# Antibody side chains at the surface of an archaeal ubiquitin-like protein

The target is a ubiquitin-like domain-containing protein from Archaea. The site spans several strands and their neighbouring loops, mixing hydrophobic and charged side chains.

Target sequence: MMHMQNQEENNMPTYTVTVADSTGDTQVQMTRPEIVATAAETKAWIFVDDRLVDASTLNDNQLNTADAIRLMPGLVGGQ

The starting binder is an antibody Fv: VH: QITLKESGPTLVKPTQTLTLTCTFSGFSLSRIGVSVSWIRQPPGKALEWLALIFFNGSVFNNPSLKSRLTVTKDTSKNQVVLTMTNMDPVDTATYYCARATGKFYLDYWGQGTLVTVSS VL: DIQMTQSPSSLSTSVGDRVTITCRASQGISSNLAWYQQKPGKAPKLLIYEASTLQSGVASRFSGSGSGTDFTFTISSLQPEDVATYFCQQYVNLRLTFGQGTKLEIK

Folding the sequences together gives this model.
């Protein structure tokens, strides 16, 4: 229960993610849940090896084999 | 009103370097998610995407032309500049710049400029 | 590369006819597809994005459908001003590719 939750969080792999922001590209270490959460907060698109990937289907196997992981913000279309 | 306009030479000799400027108004390349692409179209043929520059300065190039292309921006002048080296007659085309504001479909295009490469 | 293949290459039909153009992607692109209209000597104009969403200011006779690899563009009733070449474009990745185009003429 709580014991498993702590182990999962402490043992979760991190990935090097390039985040596009107003200052340029910044590399950050993130877990998969952090990538998904950050993408939602910043309204960013997730690119894995330059291909758009849906946040709801993103998995660690894709991330673990990726050469490049990017968060690229977009303007919200239907504003 | 959003507009883009391509400018530069219309005649270039083989082996020369082409420099084209896209001047735009009604939007800023500093806005999050905005990008400008360069696209060309040889007479009577399909469109070919060349490159894009993202609001944060990141550039993505068509890999088939990557060594020949340089894209830069001057956000204060609302300009994006394409440089393409070693021009050849097969590069004769109308060159366009175009905007995207999120995913990379192109909602506003310049009128295009025909560049002829010949001796 | 994701290759975009359009069919037919050209089409000649009458005013008022229904026009259907197809676009096939060599890989799944979800709904990341746009359709453009290009009149002779002019820049392309965006008609449809996200496979089926009509761009603001575009006439309602234009529509699009499909997802994955197979996409359809339709003009419900052809008008004289619709004479143009139509292109599809995928944007699922950072190497944008276009279909070769479909030239539409009136008989």
């Amino acid at each position: 229960m709580m014991h498993m939750q702590n182990q999962e969080e402490n043992n979760m792999p991190t990935y090097t993610v390039t985040v596009a922001d107003s200052t340029g590209d910044t590399q950050v270490q993130m877990t998969r849940p952090e990538i998904v959460a950050t993408a939602a907060e910043t309204k960013a698109w997730i690119f894995v090896d330059d291909r758009l990937v849906d946040a709801s289907t993103l998995n660690d196997n894709q991330l673990n084999t990726a050469d490049a992981i990017r968060l690229m913000p977009g303007l919200v279309g239907g504003q | 009103q959003i507009t883009l306009k391509e400018s530069g030479p219309t005649l270039v000799k083989p082996t020369q370097t082409l420099t084209l400027t896209c001047t735009f108004s009604g939007f800023s390349l500093s806005r999050i998610g905005v990008s400008v692409s360069w696209i060309r179209q040889p007479p009577g043929k399909a469109l070919e995407w060349l490159a894009l520059i993202f609001f944060n300065g990141s550039v993505f190039n068509n890999p088939s032309l990557k060594s020949r292309l340089t894209v830069t921006k001057d956000t204060s002048k609302n300009q994006v500049v394409l440089t393409m080296t070693n021009m050849d007659p097969v590069d004769t085309a109308t060159y366009y710049c175009a905007r995207a504001t999120g995913k990379f479909y192109l909602d506003y295009w310049g009128q295009g400029t025909l560049v002829t490469v010949s001796s | 590369d994701i290759q975009m293949t359009q069919s037919p290459s050209s089409l000649s039909t009458s005013v008022g006819d229904r026009v259907t153009i197809t676009c096939r992607a060599s890989q799944g692109i979800s709904s990341n597809l746009a359709w453009y209209q290009q009149k002779p000597g002019k820049a392309p104009k965006l008609l449809i994005y996200e496979a089926s969403t009509l761009q603001s200011g575009v006439a309602s006779r234009f529509s699009g459908s499909g997802s994955g690899t197979d996409f359809t563009f339709t003009i419900s009733s052809l008008q004289p001003e619709d004479v143009a070449t139509y292109f599809c474009q995928q944007y699922v990745n950072l190497r944008l590719t276009f279909g070769q185009g479909t030239k539409l003429e009136i008989k």

Numbering runs sequentially along each chain rather than by an antibody scheme. Binder residues are marked heavy or light, and all others belong to the target. Every structure and binding effect here is computed, not measured. Each mutant is built on and compared with the template, the best design so far.

1. Heavy V34W changes a CDR-H1 valine that only grazes Leu75. For this mutant, predicted affinity declines sharply. No reliable bound structure emerges, but a plausible reason is that tryptophan is too bulky for the valine's space.

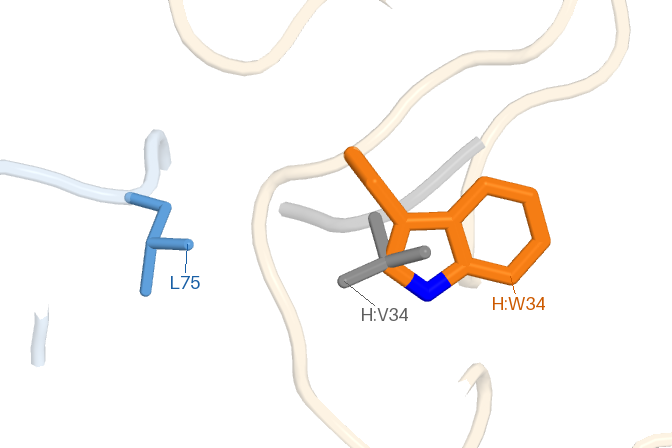
Heavy V34W beside Leu75, with the old side chain in gray, the new one in orange and the target in blue. Here and below, any dashes link polar atoms that lie close in one sampled model; some don't hold up in repeat predictions, and the text doesn't count them.

2. Heavy F60K replaces a CDR-H2 ring that rests against Arg70 and Met72. According to the prediction, the mutant binds about as well as the template, which is kept. The lysine forms a salt bridge with Asp50 but sits near the positive Arg70, and heavy Phe54 and heavy Asn56 lose contact with Ala20. The gains and losses probably cancel.

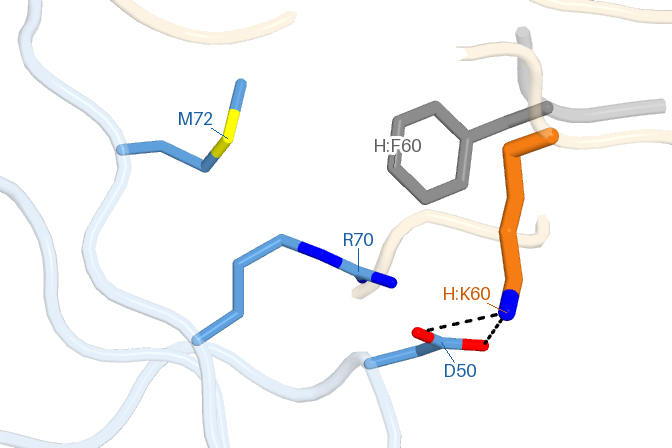
Heavy F60K with Asp50, Arg70 and Met72.

3. Light G28S changes a CDR-L1 glycine whose backbone hydrogen-bonds to Arg51. It is expected to improve binding, and the mutant becomes the template. Serine keeps that bond, while neighbouring light Gln27 gains another to Arg51. Being less flexible than glycine, serine may steady the loop in a shape that allows both.

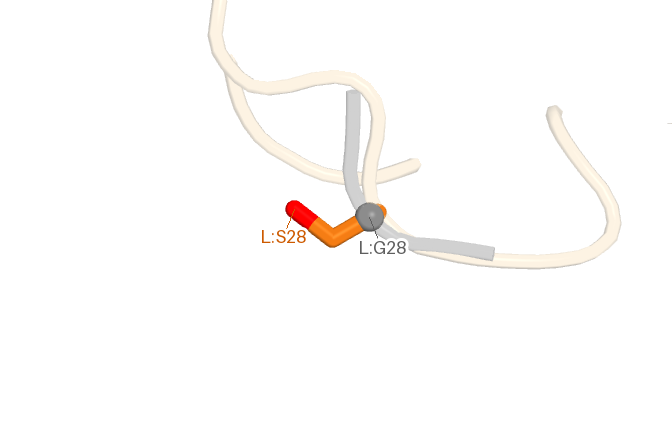
Light G28S, with no target residue near enough to draw.

4. Heavy T101Y alters a CDR-H3 threonine that lies against Leu75 and shares a backbone hydrogen bond with it. Against the template, the mutant is predicted to bind far more weakly. Its placement on the target is uncertain, though a large ring might prevent the two backbones from meeting.

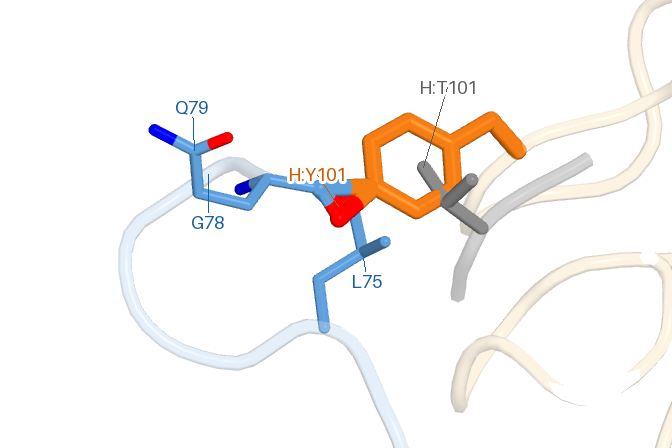
Heavy T101Y with Leu75, Gly78 and Gln79.

5. Heavy G102Y adds a ring to a CDR-H3 glycine that brushes Trp45, Gly74 and Leu75. For this mutant, computed affinity falls steeply. There is no dependable pose to inspect, but the loop may need glycine's small size or its unusual backbone angles.

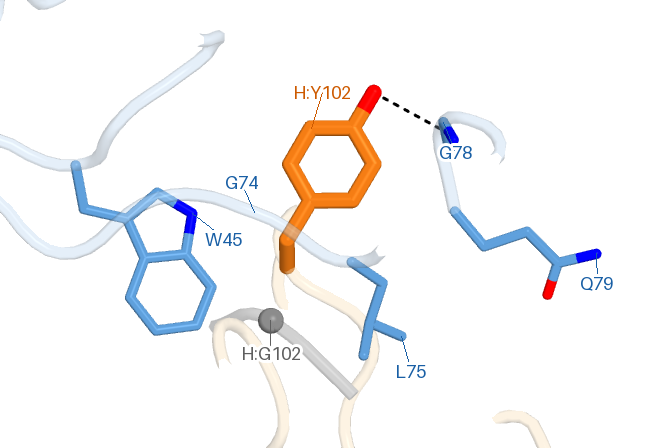
Heavy G102Y among Trp45, Gly74, Leu75, Gly78 and Gln79.

6. Heavy F55M swaps out a CDR-H2 phenylalanine that leans on Asp21 and Pro73. According to the prediction, the mutant binds much worse than the template. It cannot be placed with confidence. Aromatic rings stack well on proline, and a flexible methionine may be a poor substitute for that flat face.

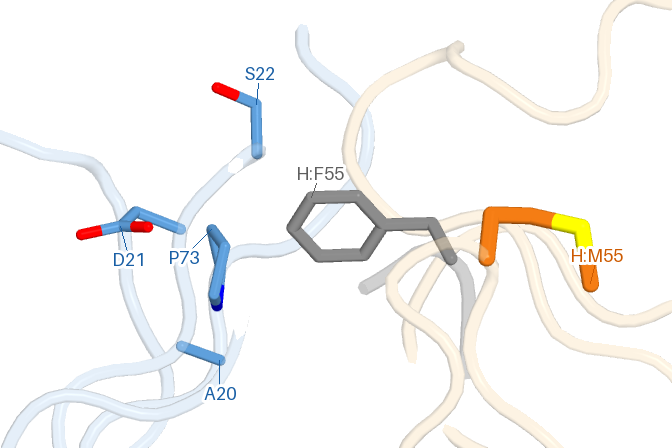
Heavy F55M laid onto the template's pose, with Ala20, Asp21, Ser22 and Pro73.

7. Heavy D107R reverses the charge of a CDR-H3 aspartate that makes no lasting contact with the target. The change is expected to weaken binding greatly. No trustworthy complex results, and direct contacts do not explain the loss. The aspartate may help shape the base of its own loop.

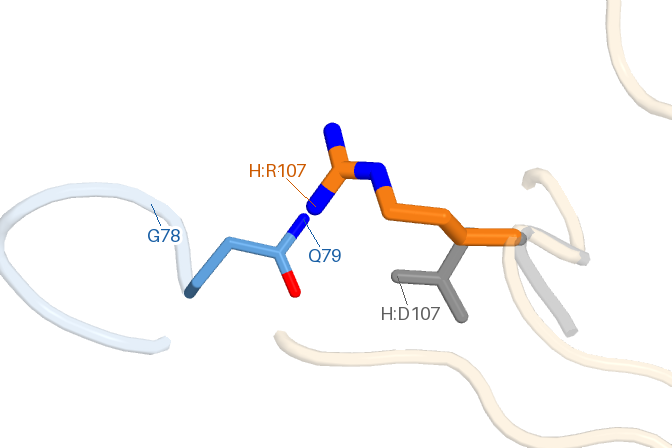
Heavy D107R laid onto the template's pose, with Gly78 and Gln79.

8. Heavy F54Y adds a hydroxyl to the CDR-H2 ring nestled against Ala20, Met72 and Pro73. Compared with the template, the mutant is predicted to bind more tightly, and it is carried forward. Tyrosine still touches Ala20 and Met72 and now hydrogen-bonds to the backbone of Pro73. The benefit likely comes from adding a polar anchor while keeping the ring.

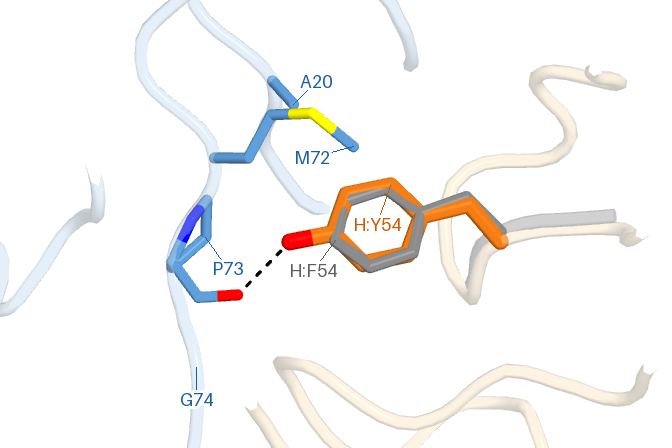
Heavy F54Y with Ala20, Met72, Pro73 and Gly74.

9. Heavy R31T shortens a CDR-H1 residue that lies against Leu75. For this mutant, modelled affinity improves, making it the new template. Threonine only skims Leu75, so the contacts do not account for the gain. Perhaps a long, charged arginine is costly to hold beside a hydrophobic leucine.

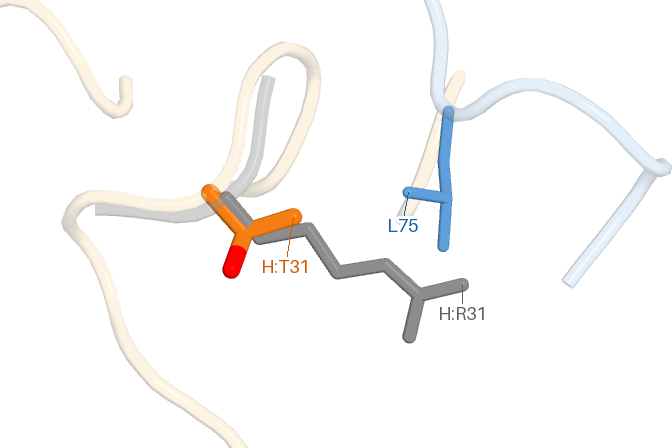
Heavy R31T beside Leu75.

10. Heavy Y54I replaces the tyrosine that touches Ala20, Met72 and Pro73 and bonds to the proline's backbone. According to the prediction, the mutant binds far worse than the template. Isoleucine reaches only Met72, and although heavy Phe55 picks up Ala20, heavy Phe60 loses Met72. A short, branched side chain apparently cannot cover this patch as either aromatic ring does.

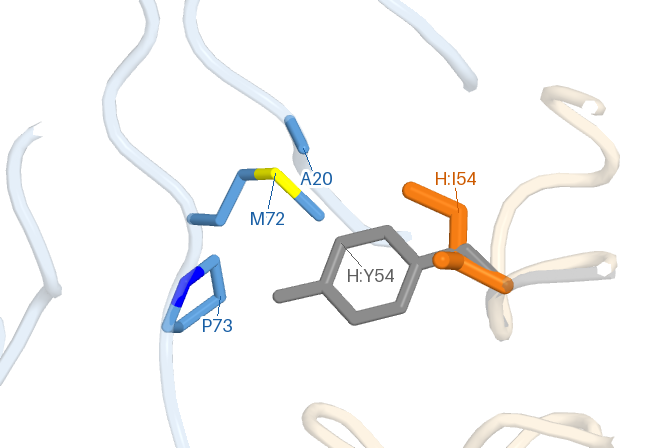
Heavy Y54I with Ala20, Met72 and Pro73.

11. Heavy G33T changes a CDR-H1 glycine in faint contact with Pro73, Gly74 and Leu75. It is expected to weaken binding severely. Threonine meets Leu75 and hydrogen-bonds to the backbone of Val76, but the binder shifts. Other contacts form, while heavy Ile32 loses Pro73, heavy Tyr54 loses Ala20 and heavy Thr101 loses its backbone bond to Leu75. The added bulk seems to push the antibody out of a better fit.

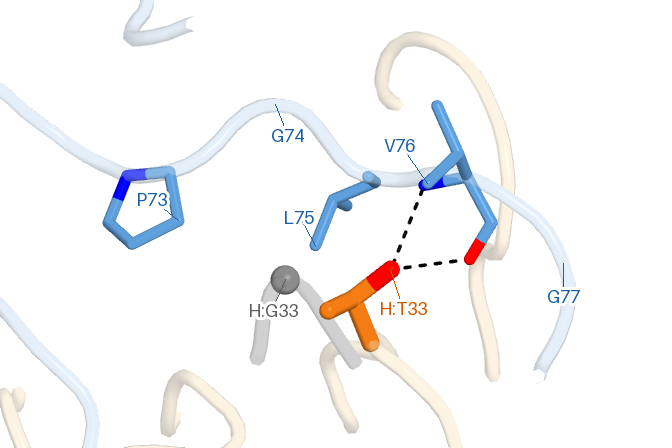
Heavy G33T alongside the target stretch from Pro73 to Gly77.

12. Heavy R99P replaces a CDR-H3 arginine that just reaches Gln79. Set against the template, the mutant is predicted to bind more weakly. Proline makes no consistent target contact. Met72 trades heavy Phe104 for light Leu94, and light Asn93 comes away from Arg51. These scattered effects suggest that proline reshapes the loop and disturbs its neighbours.

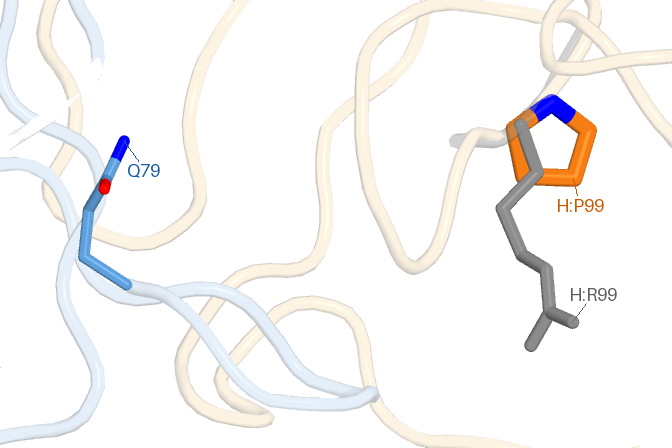
Heavy R99P near Gln79.

13. Heavy K103P changes a CDR-H3 lysine that lies across Trp45 and Leu52. For this mutant, predicted affinity declines. Proline keeps Trp45 but loses Leu52. Lysine's long hydrocarbon stem probably spans the two hydrophobic residues in a way that the compact ring cannot.

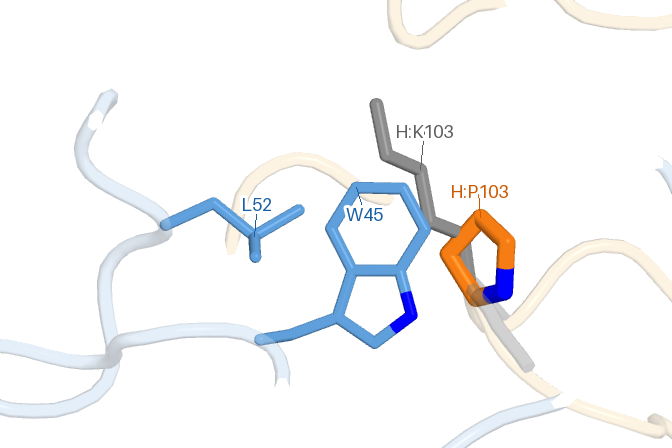
Heavy K103P with Trp45 and Leu52.

14. Light V92Y enlarges a CDR-L3 valine that touches Arg51 and pairs backbones with Leu52. According to the prediction, the mutant binds much worse than the template. Tyrosine keeps both interactions and adds packing against Leu52, but light Gln27 and light Ser28 lose their hydrogen bonds to Arg51. The ring may be crowding the arginine away from CDR-L1.

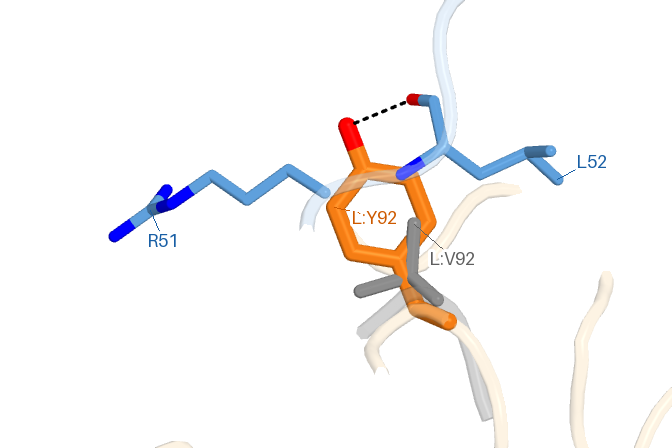
Light V92Y with Arg51 and Leu52.

15. Heavy F55R puts a positive charge in place of the ring that contacts Asp21 and Pro73. It is expected to weaken binding markedly. Arginine touches Asp21 and bonds to its backbone but gives up Pro73. The binder moves, costing heavy Tyr54 its packing against Pro73, heavy Asn56 its bond to Gly24 and heavy Phe60 its contact with Met72. As with methionine, the missing ring is the likely cause.

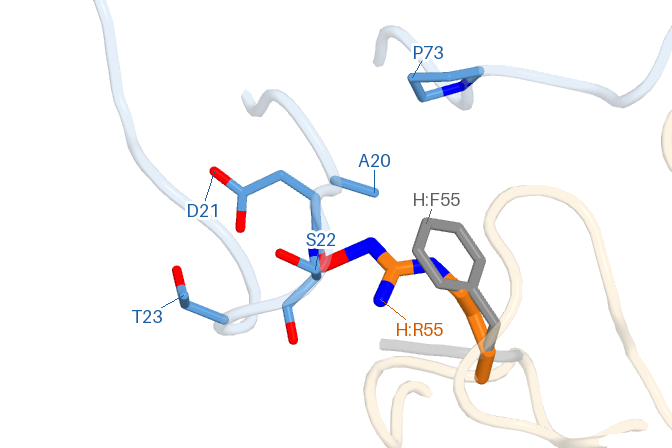
Heavy F55R with Ala20, Asp21, Ser22, Thr23 and Pro73.

16. Heavy T101P replaces the threonine that rests on Leu75, pairs backbones with it and, in this template, also bonds to the backbone of Gln79. Relative to the template, the mutant is predicted to bind more weakly. Proline merely brushes Gly77, Gly78 and Gln79, and Met72 again trades heavy Phe104 for light Leu94. Proline's rigid backbone, which lacks an amide hydrogen, probably prevents the pairing with Leu75.

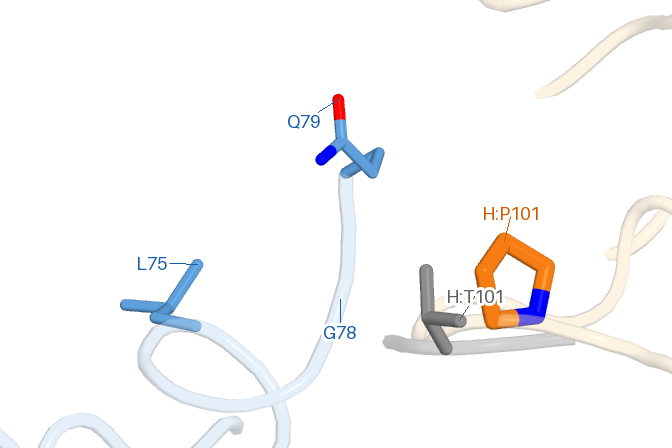
Heavy T101P with Leu75, Gly78 and Gln79.

The best design carries light G28S, heavy F54Y and heavy R31T. It is predicted to bind far better than the starting antibody, and its interface is modelled with confidence.

Final sequence: VH: QITLKESGPTLVKPTQTLTLTCTFSGFSLSTIGVSVSWIRQPPGKALEWLALIYFNGSVFNNPSLKSRLTVTKDTSKNQVVLTMTNMDPVDTATYYCARATGKFYLDYWGQGTLVTVSS VL: DIQMTQSPSSLSTSVGDRVTITCRASQSISSNLAWYQQKPGKAPKLLIYEASTLQSGVASRFSGSGSGTDFTFTISSLQPEDVATYFCQQYVNLRLTFGQGTKLEIK

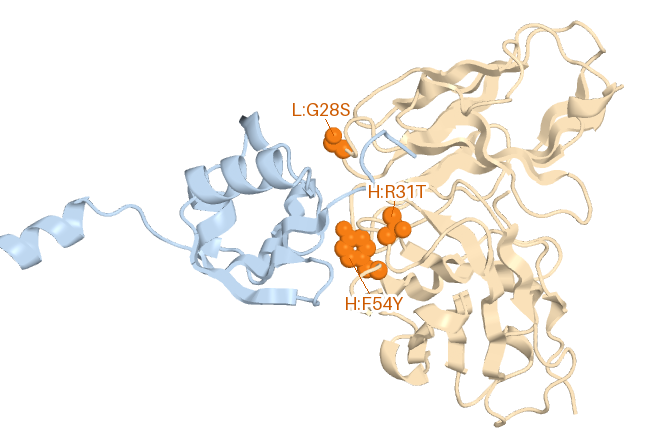
The final complex, with the target in pale blue, the binder in pale orange and the side chains that differ from the start as orange spheres.

On the patch formed by Ala20, Met72 and Pro73, the predictions favor aromatic rings. Tyrosine leads at heavy 54, where it also bonds to the target backbone, and phenylalanine far outranks methionine or arginine at heavy 55. Heavy 60 is more forgiving, accepting lysine as well as phenylalanine. Nearby, heavy Asn56 and heavy Ser58 hydrogen-bond to Asp25, though no mutant tests them.

Along the Leu75 loop, the predictions favor small residues: threonine at heavy 31 and heavy 101, and glycine at heavy 33 and heavy 102. Trp45 and Leu52 suit the long side chain of heavy Lys103, while heavy Phe104 and light Leu94, both untested, cover Phe47. Around Arg51, serine at light 28 and a compact valine at light 92 appear to support the hydrogen bonds from CDR-L1.

The changes to avoid are added bulk at heavy 33, 34, 101 or 102 and at light 92, proline at heavy 99, 101 or 103, and a charge reversal at heavy 107. In these models, a new contact does not pay when it displaces those already holding the antibody in place.